# Redesigning a minibinder against an abasic site processing protein

The target was an abasic site processing protein from Gammaproteobacteria.

Target sequence: MCGRFNNHLPRMHGWSEMLGSWPAVPLSYNVAPSSKIAAFFASDDRQLLGAAMRWGMVPSWAREFTSKYATFNARLESLAEKPTFADAWKMRRRCVIPMAGYYEWRQNEHGEKQPVYISDQETGLLVAAGLYEPWADQLSCTMITKAAITPLKDIHHRMPILLTQQAGQDWLHGDSLKLDATKQQLMAAKSPNVVYWPVSRAVGNPRNDNAKLIDAVDTD

Starting binder sequence: NREEEIEWLVAEISNKTGLKIKSIKKYLSLAEAGKEEDKEDVENTRKEIKSVAEYIQRLKEELKKLL

Modelled complex:
């Protein structure tokens, strides 16, 4: 599961300039589920809006603005049939979630886990496809995942749906494709050119938050 | 009468979740049979079903107050 990321975005052009006003969210090198994160969506008049959203979807029928089960990822293979995500998918409540990079735990043949930090090789910015849901006057979101492809499958069997700038625009504004066609397009999306390296196991504790969490370490 | 109650509940799940009736029936059958692909996903699905069941119970209680 993609359940940790760094939201200290690099100084960059394109996405950050195109997304407009950024919501006030806590900065962390170690953003965990249930945190407020920045997510961007298109309004009814096609303006790009940023909001602070709970990372971990809370469906409109939930009793409280929380979840009793993991809702911070939605598997593209099945989300249309999951009660938690199906309405957001059907109603096209789409968002994008910018990250400087994210963490995955690579498991060796002995079951030992090594955290690995993954980022874009050229820009230091990854943009994940997401869905969002209103609950009263609050917003929550989920990150869409799929079976990992090379090179990311060498790290973990799941990956977020990572979007190029153009694919992100098509995702947020596209209403010309049937939902099945959109699913196939997202499933077929290629991995961006990523860099990745092992990092300190300190990232495992979500209370650790410092710039050293993304420093490369020796695995010995 | 049991069939009528089941049809009402499935329709209410459909209205509140956006799922098609056919999909709801399939999802409930798969969750009961434990046909999920892995252990973690199966456990997460069981908790999701419990949350839906709790929601349906609240709807039933509210309906009794109106009738």
């Amino acid at each position: 599961m993609c359940g940790r990321f760094n939201n200290h975005l690099p100084r960059m052009h394109g996405w950050s300039e195109m997304l407009g006003s950024w919501p006030a969210v806590p900065l962390s090198y170690n953003v965990a589920p249930s945190s407020k994160i920045a997510a961007f969506f298109a309004s009814d008049d096609r303006q790009l809006l940023g909001a602070a959203m709970r990372w971990g979807m809370v469906p409109s029928w939930a009793r409280e603005f929380t979840s009793k089960y993991a809702t911070f990822n939605a598997r593209l293979e099945s989300l249309a049939e999951k009660p938690t995500f199906a309405d957001a998918w059907k109603m096209r409540r789409r968002c994008v979630i910018p990250m400087a990079g994210y963490y995955e735990w690579r498991q060796n043949e002995h079951g030992e886990k090594q955290p690995v930090y993954i980022s874009d090789q050229e820009t230091g910015l990854l943009v994940a496809a997401g869905l969002y849901e209103p609950w009263a006057d609050q917003l929550s979101c989920t990150m869409i995942t799929k079976a990992a492809i090379t090179p990311l499958k060498d790290i973990h069997h799941r990956m977020p749906i990572l979007l190029t700038q153009q694919a992100g625009q098509d995702w947020l504004h596209g209403d010309s494709l049937k939902l099945d066609a959109t699913k196939q397009q997202l499933m077929a999306a290629k991995s961006p050119n990523v860099v990745y390296w092992p990092v300190s196991r300190a990232v495992g504790n979500p209370r650790n938050d410092n710039a050293k969490l993304i420093d490369a370490v020796d695995t010995d | 009468n049991r069939e009528e109650e089941i049809e009402w509940l499935v329709a209410e799940i459909s209205n509140k979740t956006g799922l098609k009736i056919k999909s709801i029936k399939k999802y409930l059958s798969l969750a009961e049979a434990g046909k999920e692909e892995d252990k973690e996903d199966v456990e997460n699905t069981r908790k999701e079903i419990k949350s839906v069941a709790e929601y349906i119970q609240r709807l039933k209680e509210e309906l009794k107050k109106l009738l």

All structures and effects on binding were computed predictions, not measurements.

## Phenylalanine at 44

Phenylalanine in place of Asn44, in the binder's second helix, seemed to hurt predicted binding. Neither design had a reliable position on the target, so contacts offered no explanation. Asparagine stayed.

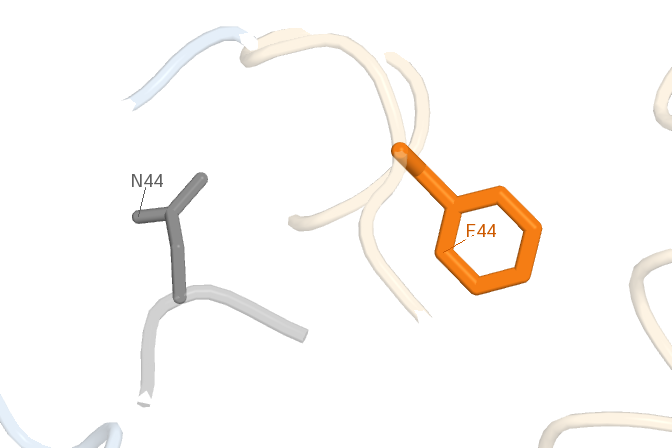
Phenylalanine (orange) in place of Asn44 (gray), with the old binder overlaid on the new pose and no target residues (otherwise blue) near enough to draw. In every panel, a dashed line is a polar contact in that particular model; the text goes by what most predictions agree on, which may be fewer bonds.

## Glutamate at 41 and 58, alanine at 51

With glutamate in place of Asp41, alanine in place of Ser51 and glutamate in place of Arg58, predicted affinity rose over the start. The binder now had a defined pose. Along its second helix, Glu41 formed salt bridges with target Arg75 and Lys82, Ala51 rested against target Tyr69, and Glu58 paired with target Arg63. The acids plausibly suited these basic partners, though no single replacement could be credited. This became the best design so far.

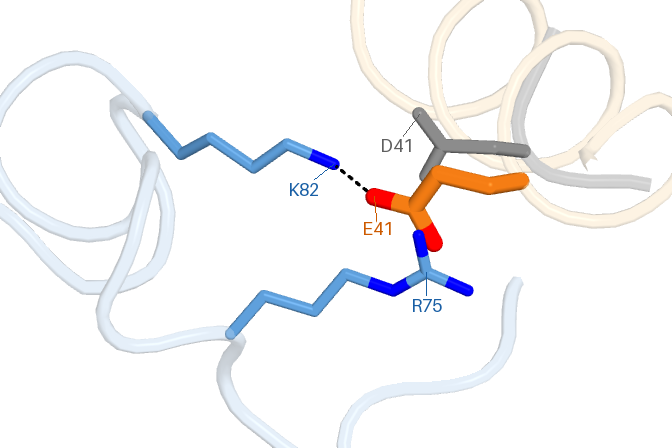
Glutamate in place of Asp41, with target Arg75 and Lys82.

## Leucine at 27

The predicted effect of leucine in place of Tyr27, in the binder's first helix, was neutral. Leucine still lay against target Lys82 and Pro83 but lost Glu81. Binder Glu48 gained packing against the same lysine and proline, perhaps compensating. Tyrosine was retained.

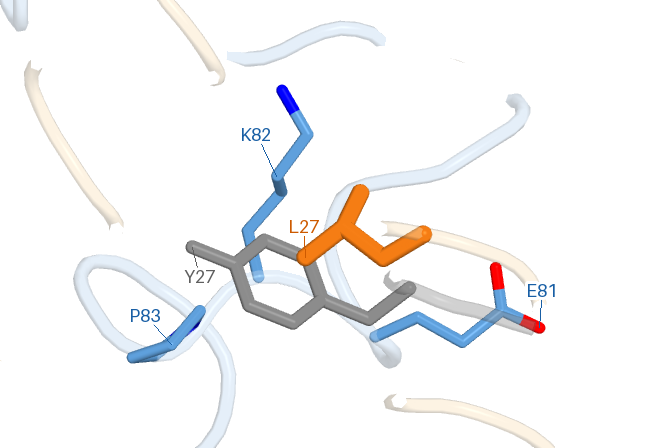
Leucine in place of Tyr27, with target Glu81, Lys82 and Pro83.

## Glycine at 30, serine at 51, arginine at 58

Glycine in place of Leu30, serine in place of Ala51 and arginine in place of Glu58 seemed to hurt modelled binding badly. The pose became uncertain, and the variant was dropped. Binder Leu30 had only grazed target Ser78 and Lys82, but glycine could have destabilized the first helix. The other replacements altered the partners of target Tyr69 and Arg63, so the cause was unresolved.

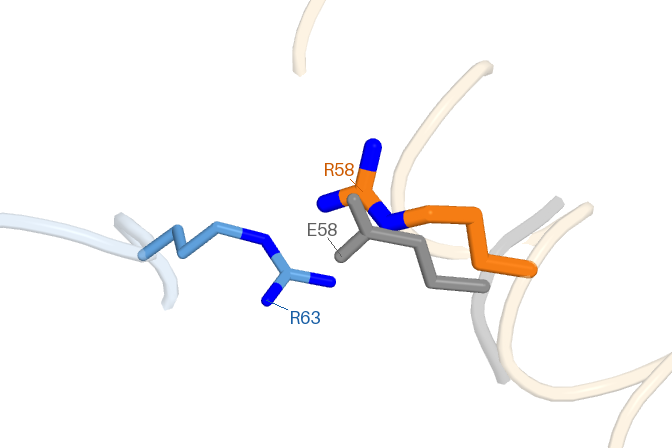
Arginine in place of Glu58, overlaid on the earlier pose, with target Arg63.

## Leucine at 52

With leucine in place of Val52, expected affinity went up. Both side chains reached from the second helix to target Trp61 and Pro83, but the longer leucine probably filled the space beside these rings better. In the binder's first helix, Lys16 gained a salt bridge to target Asp87 and Leu19 settled against target Glu81 and Pro83, while binder Lys26 and Tyr27 lost touch with that glutamate. Leu52 was carried forward.

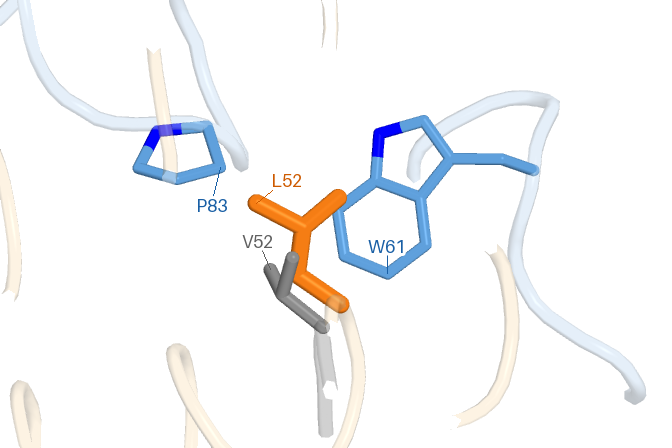
Leucine in place of Val52, with target Trp61 and Pro83.

## Isoleucine at 26

The effect of isoleucine in place of Lys26 on predicted binding was strongly favorable. This first-helix lysine no longer had a steady partner, whereas isoleucine nestled against target Ser78 and Glu81, suggesting that a compact nonpolar group fitted better. Binder Ser23 gained a hydrogen bond to the target's Glu81 backbone, and binder Glu37 met target His157 through packing and a backbone hydrogen bond. This became the best design so far.

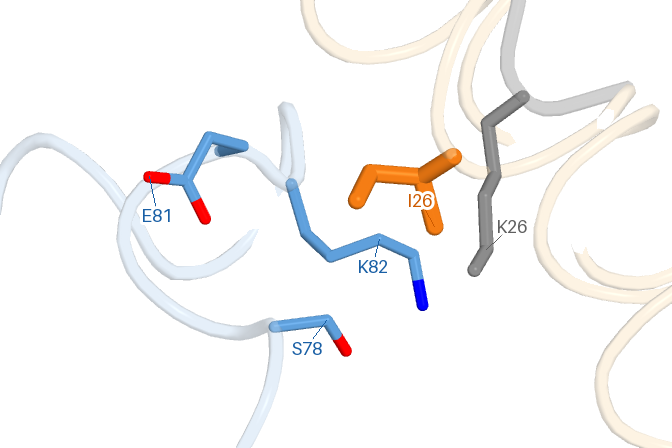
Isoleucine in place of Lys26, with target Ser78, Glu81 and Lys82.

## Glutamine at 38

Glutamine in place of Asp38 seemed to damage computed binding severely. The second-helix aspartate had formed a salt bridge with target Arg75, which a neutral amide cannot reproduce. No dependable pose remained, suggesting that the charge helped anchor the binder. Aspartate stayed.

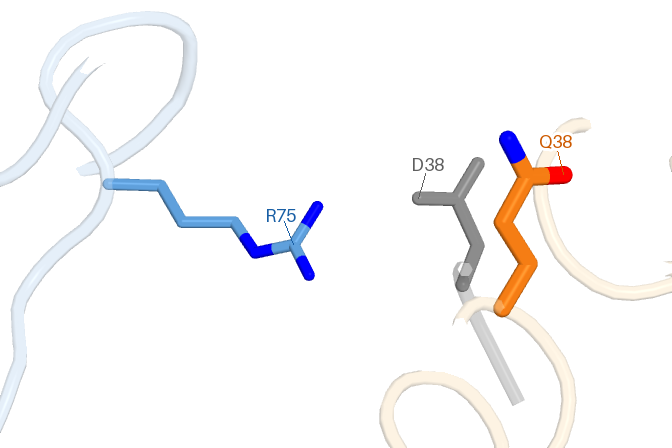
Glutamine in place of Asp38, with target Arg75.

## Tyrosine at 16

With tyrosine in place of Lys16, predicted affinity held steady. Tyrosine preserved the packing against target Trp61 and exchanged the salt bridge to target Asp87 for a hydrogen bond. Either side chain apparently served, each having a nonpolar body and a polar tip. Lysine was kept.

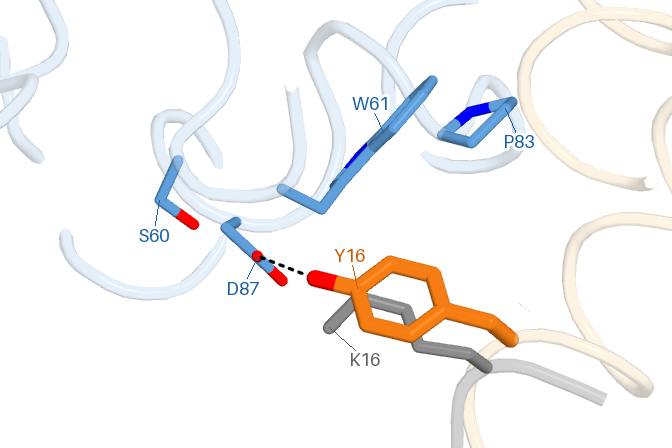
Tyrosine in place of Lys16, with target Ser60, Trp61, Pro83 and Asp87.

## Alanine at 19 and 58, aspartate at 41

The modelled effect of alanine in place of Leu19, aspartate in place of Glu41 and alanine in place of Glu58 was highly detrimental. Binder Leu19 had covered target Glu81, Pro83 and Ala86, while alanine merely brushed the first two. Binder Asp41 kept both salt bridges, but Ala58 lost target Arg63. The links from binder Ser23 to target Glu81 and from binder Glu48 to target Lys82 also broke. Reduced packing may have contributed, though the replacements were not separated. None was kept.

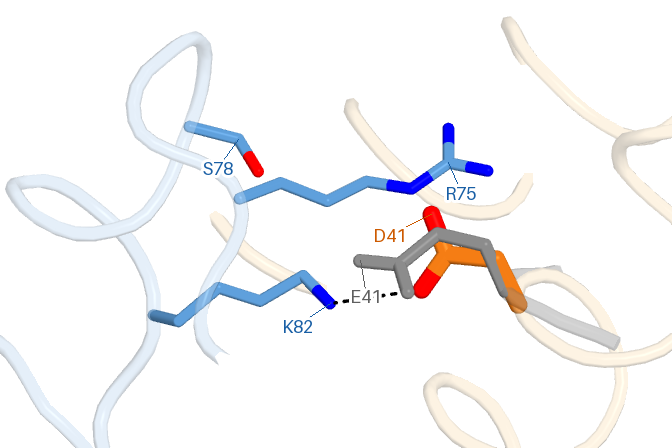
Aspartate in place of Glu41, with target Arg75, Ser78 and Lys82.

## Lysine at 7, arginine at 15, tyrosine at 16

Lysine in place of Glu7, arginine in place of Asn15 and tyrosine in place of Lys16 seemed to leave predicted binding unchanged. Along the first helix, position 7 still had no lasting contact, Arg15 gained a salt bridge to target Asp87, and Tyr16 behaved as before. Binder Glu54 also paired with target Lys68. The extra charge pairs brought no evident benefit, perhaps because water competes for such groups, and the variant was set aside.

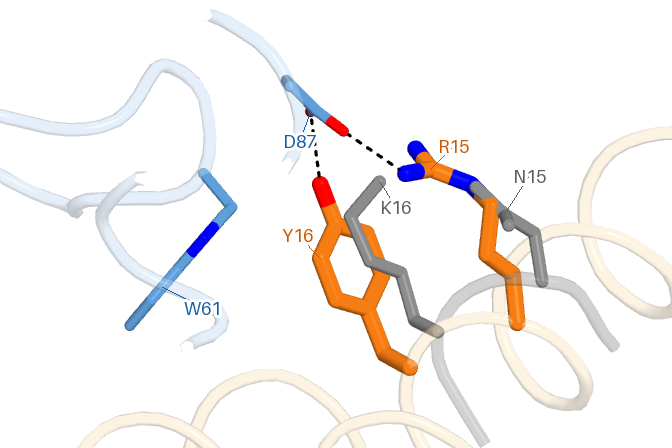
Tyrosine in place of Lys16 and arginine in place of Asn15, with target Trp61 and Asp87.

## Serine at 51, valine at 52, arginine at 58

With serine in place of Ala51, valine in place of Leu52 and arginine in place of Glu58, expected affinity fell sharply. Binder positions 51 and 52 still touched target Trp61, and Arg58 hydrogen-bonded to its backbone but sat near the positive target Arg63. Despite some new contacts elsewhere, binder Lys16 lost its bridge to target Asp87, and binder Lys22 and Ser23 lost their links to target Glu81. Undoing the helpful leucine probably explained part of the drop. The variant was discarded.

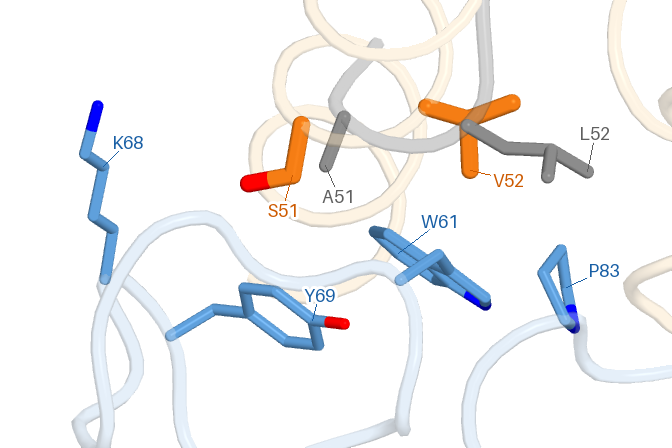
Valine in place of Leu52 and serine in place of Ala51, with target Trp61, Lys68, Tyr69 and Pro83.

## Phenylalanine at 19, serine at 26, arginine at 41

The predicted effect of phenylalanine in place of Leu19, serine in place of Ile26 and arginine in place of Glu41 was very unfavorable. The binder could no longer be placed reliably. Phenylalanine may have crowded target Pro83, serine offered little nonpolar surface, and arginine could have repelled target Arg75 and Lys82. Any of these might have contributed, and none was retained.

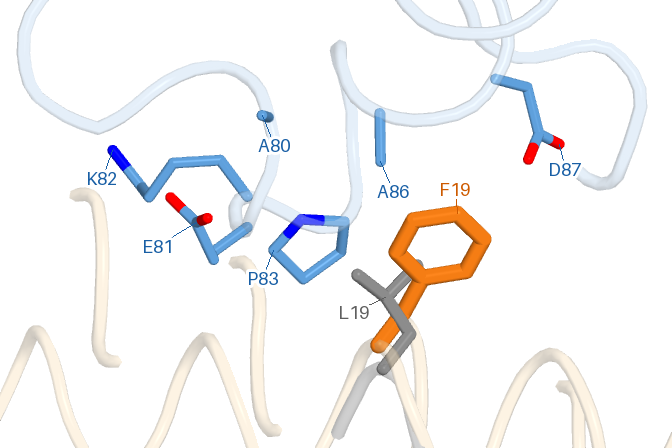
Phenylalanine in place of Leu19, overlaid on the earlier pose, with target residues including Glu81, Pro83 and Ala86.

## Arginine at 58

Arginine in place of Glu58, on its own, seemed to make little difference to modelled binding. It gave up the salt bridge and brought like charges together, yet it lay against target Arg63 and hydrogen-bonded to the target's Trp61 backbone, possibly offsetting the cost. This replacement alone was therefore unlikely to explain the large losses in earlier variants containing it. Glutamate stayed.

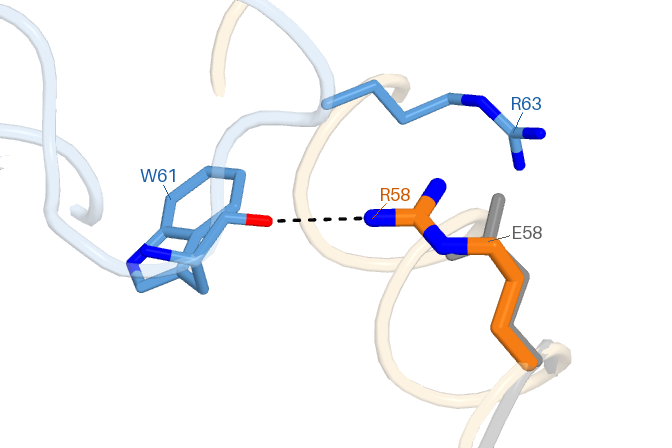
Arginine in place of Glu58, with target Trp61 and Arg63.

## Methionine at 44

With methionine in place of Asn44, computed affinity dropped steeply. Asparagine had only skimmed target Met1, Tyr69 and Ala70, so its contacts did not explain why the pose became uncertain. As phenylalanine had also fared worse, this position may have disfavored larger nonpolar groups. Asparagine was kept.

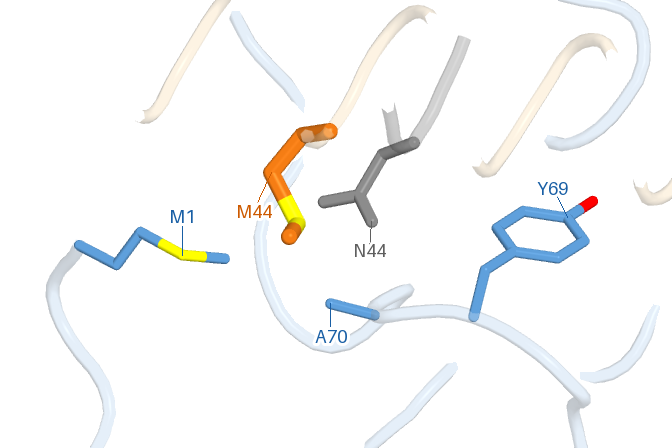
Methionine in place of Asn44, with target Met1, Tyr69 and Ala70.

## Valine at 48

The effect of valine in place of Glu48 on predicted binding was severely detrimental. From the second helix, glutamate had lain against target Tyr69 and Pro83, paired with target Lys82, and hydrogen-bonded to both the backbone and side chain of target Thr84. Valine cannot supply those polar interactions, which probably explained the lack of a convincing pose. It was not adopted.

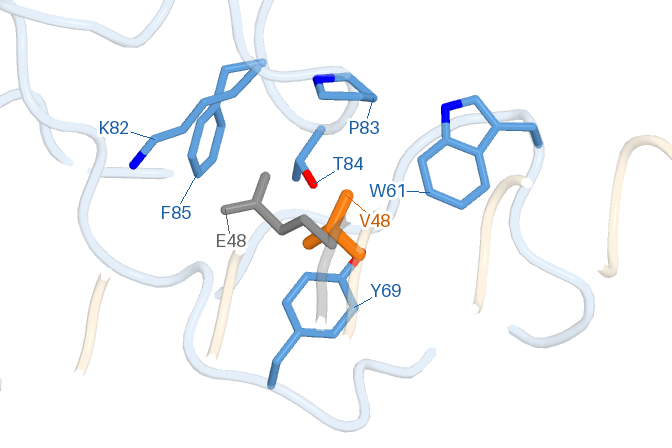
Valine in place of Glu48, with target residues including Tyr69, Lys82, Pro83 and Thr84.

## Tyrosine at 48

Tyrosine in place of Glu48 seemed to hurt expected binding greatly, again leaving the pose undefined. Tyrosine can form hydrogen bonds, but its bulky ring and single neutral hydroxyl presumably could not replace a carboxylate engaging target Lys82 and Thr84 together. Glutamate remained.

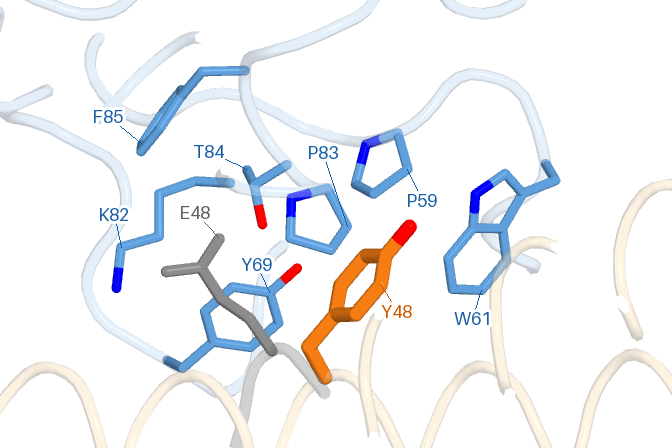
Tyrosine in place of Glu48, with target residues including Trp61, Tyr69, Lys82 and Thr84.

## The final design and what the predictions favored

The best design overall was the variant that introduced Ile26, which also carried Glu41, Ala51, Leu52 and Glu58. It had a confidently modelled interface and far better predicted binding than the start.

Final sequence: NREEEIEWLVAEISNKTGLKIKSIKIYLSLAEAGKEEDKEEVENTRKEIKALAEYIQELKEELKKLL

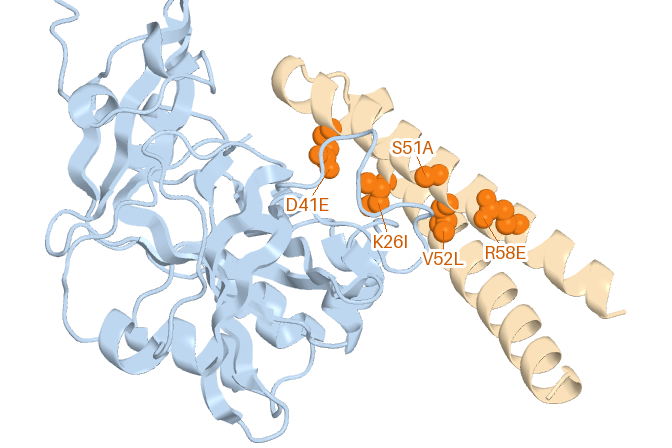
The final complex, with the target pale blue, the binder pale orange and side chains differing from the start as orange spheres.

The predictions favored acids along the binder's second helix: Asp38 and Glu41 facing target Arg75, and Glu41 and Glu48 facing target Lys82, with Glu48 also holding target Thr84. They also favored aliphatic packing, most clearly from binder Ile26 against target Ser78 and Glu81, and binder Leu52 against target Trp61 and Pro83. Binder Leu19 and Ala51 extended that packing, though neither was tested alone.

Binder positions 16, 27 and 58 were more tolerant, accepting tyrosine, leucine and arginine respectively. The changes to avoid, by these predictions, were removing the negative charge at 38 or 48, placing a large nonpolar group at 44, and giving up the aliphatic bulk at 26 or 52.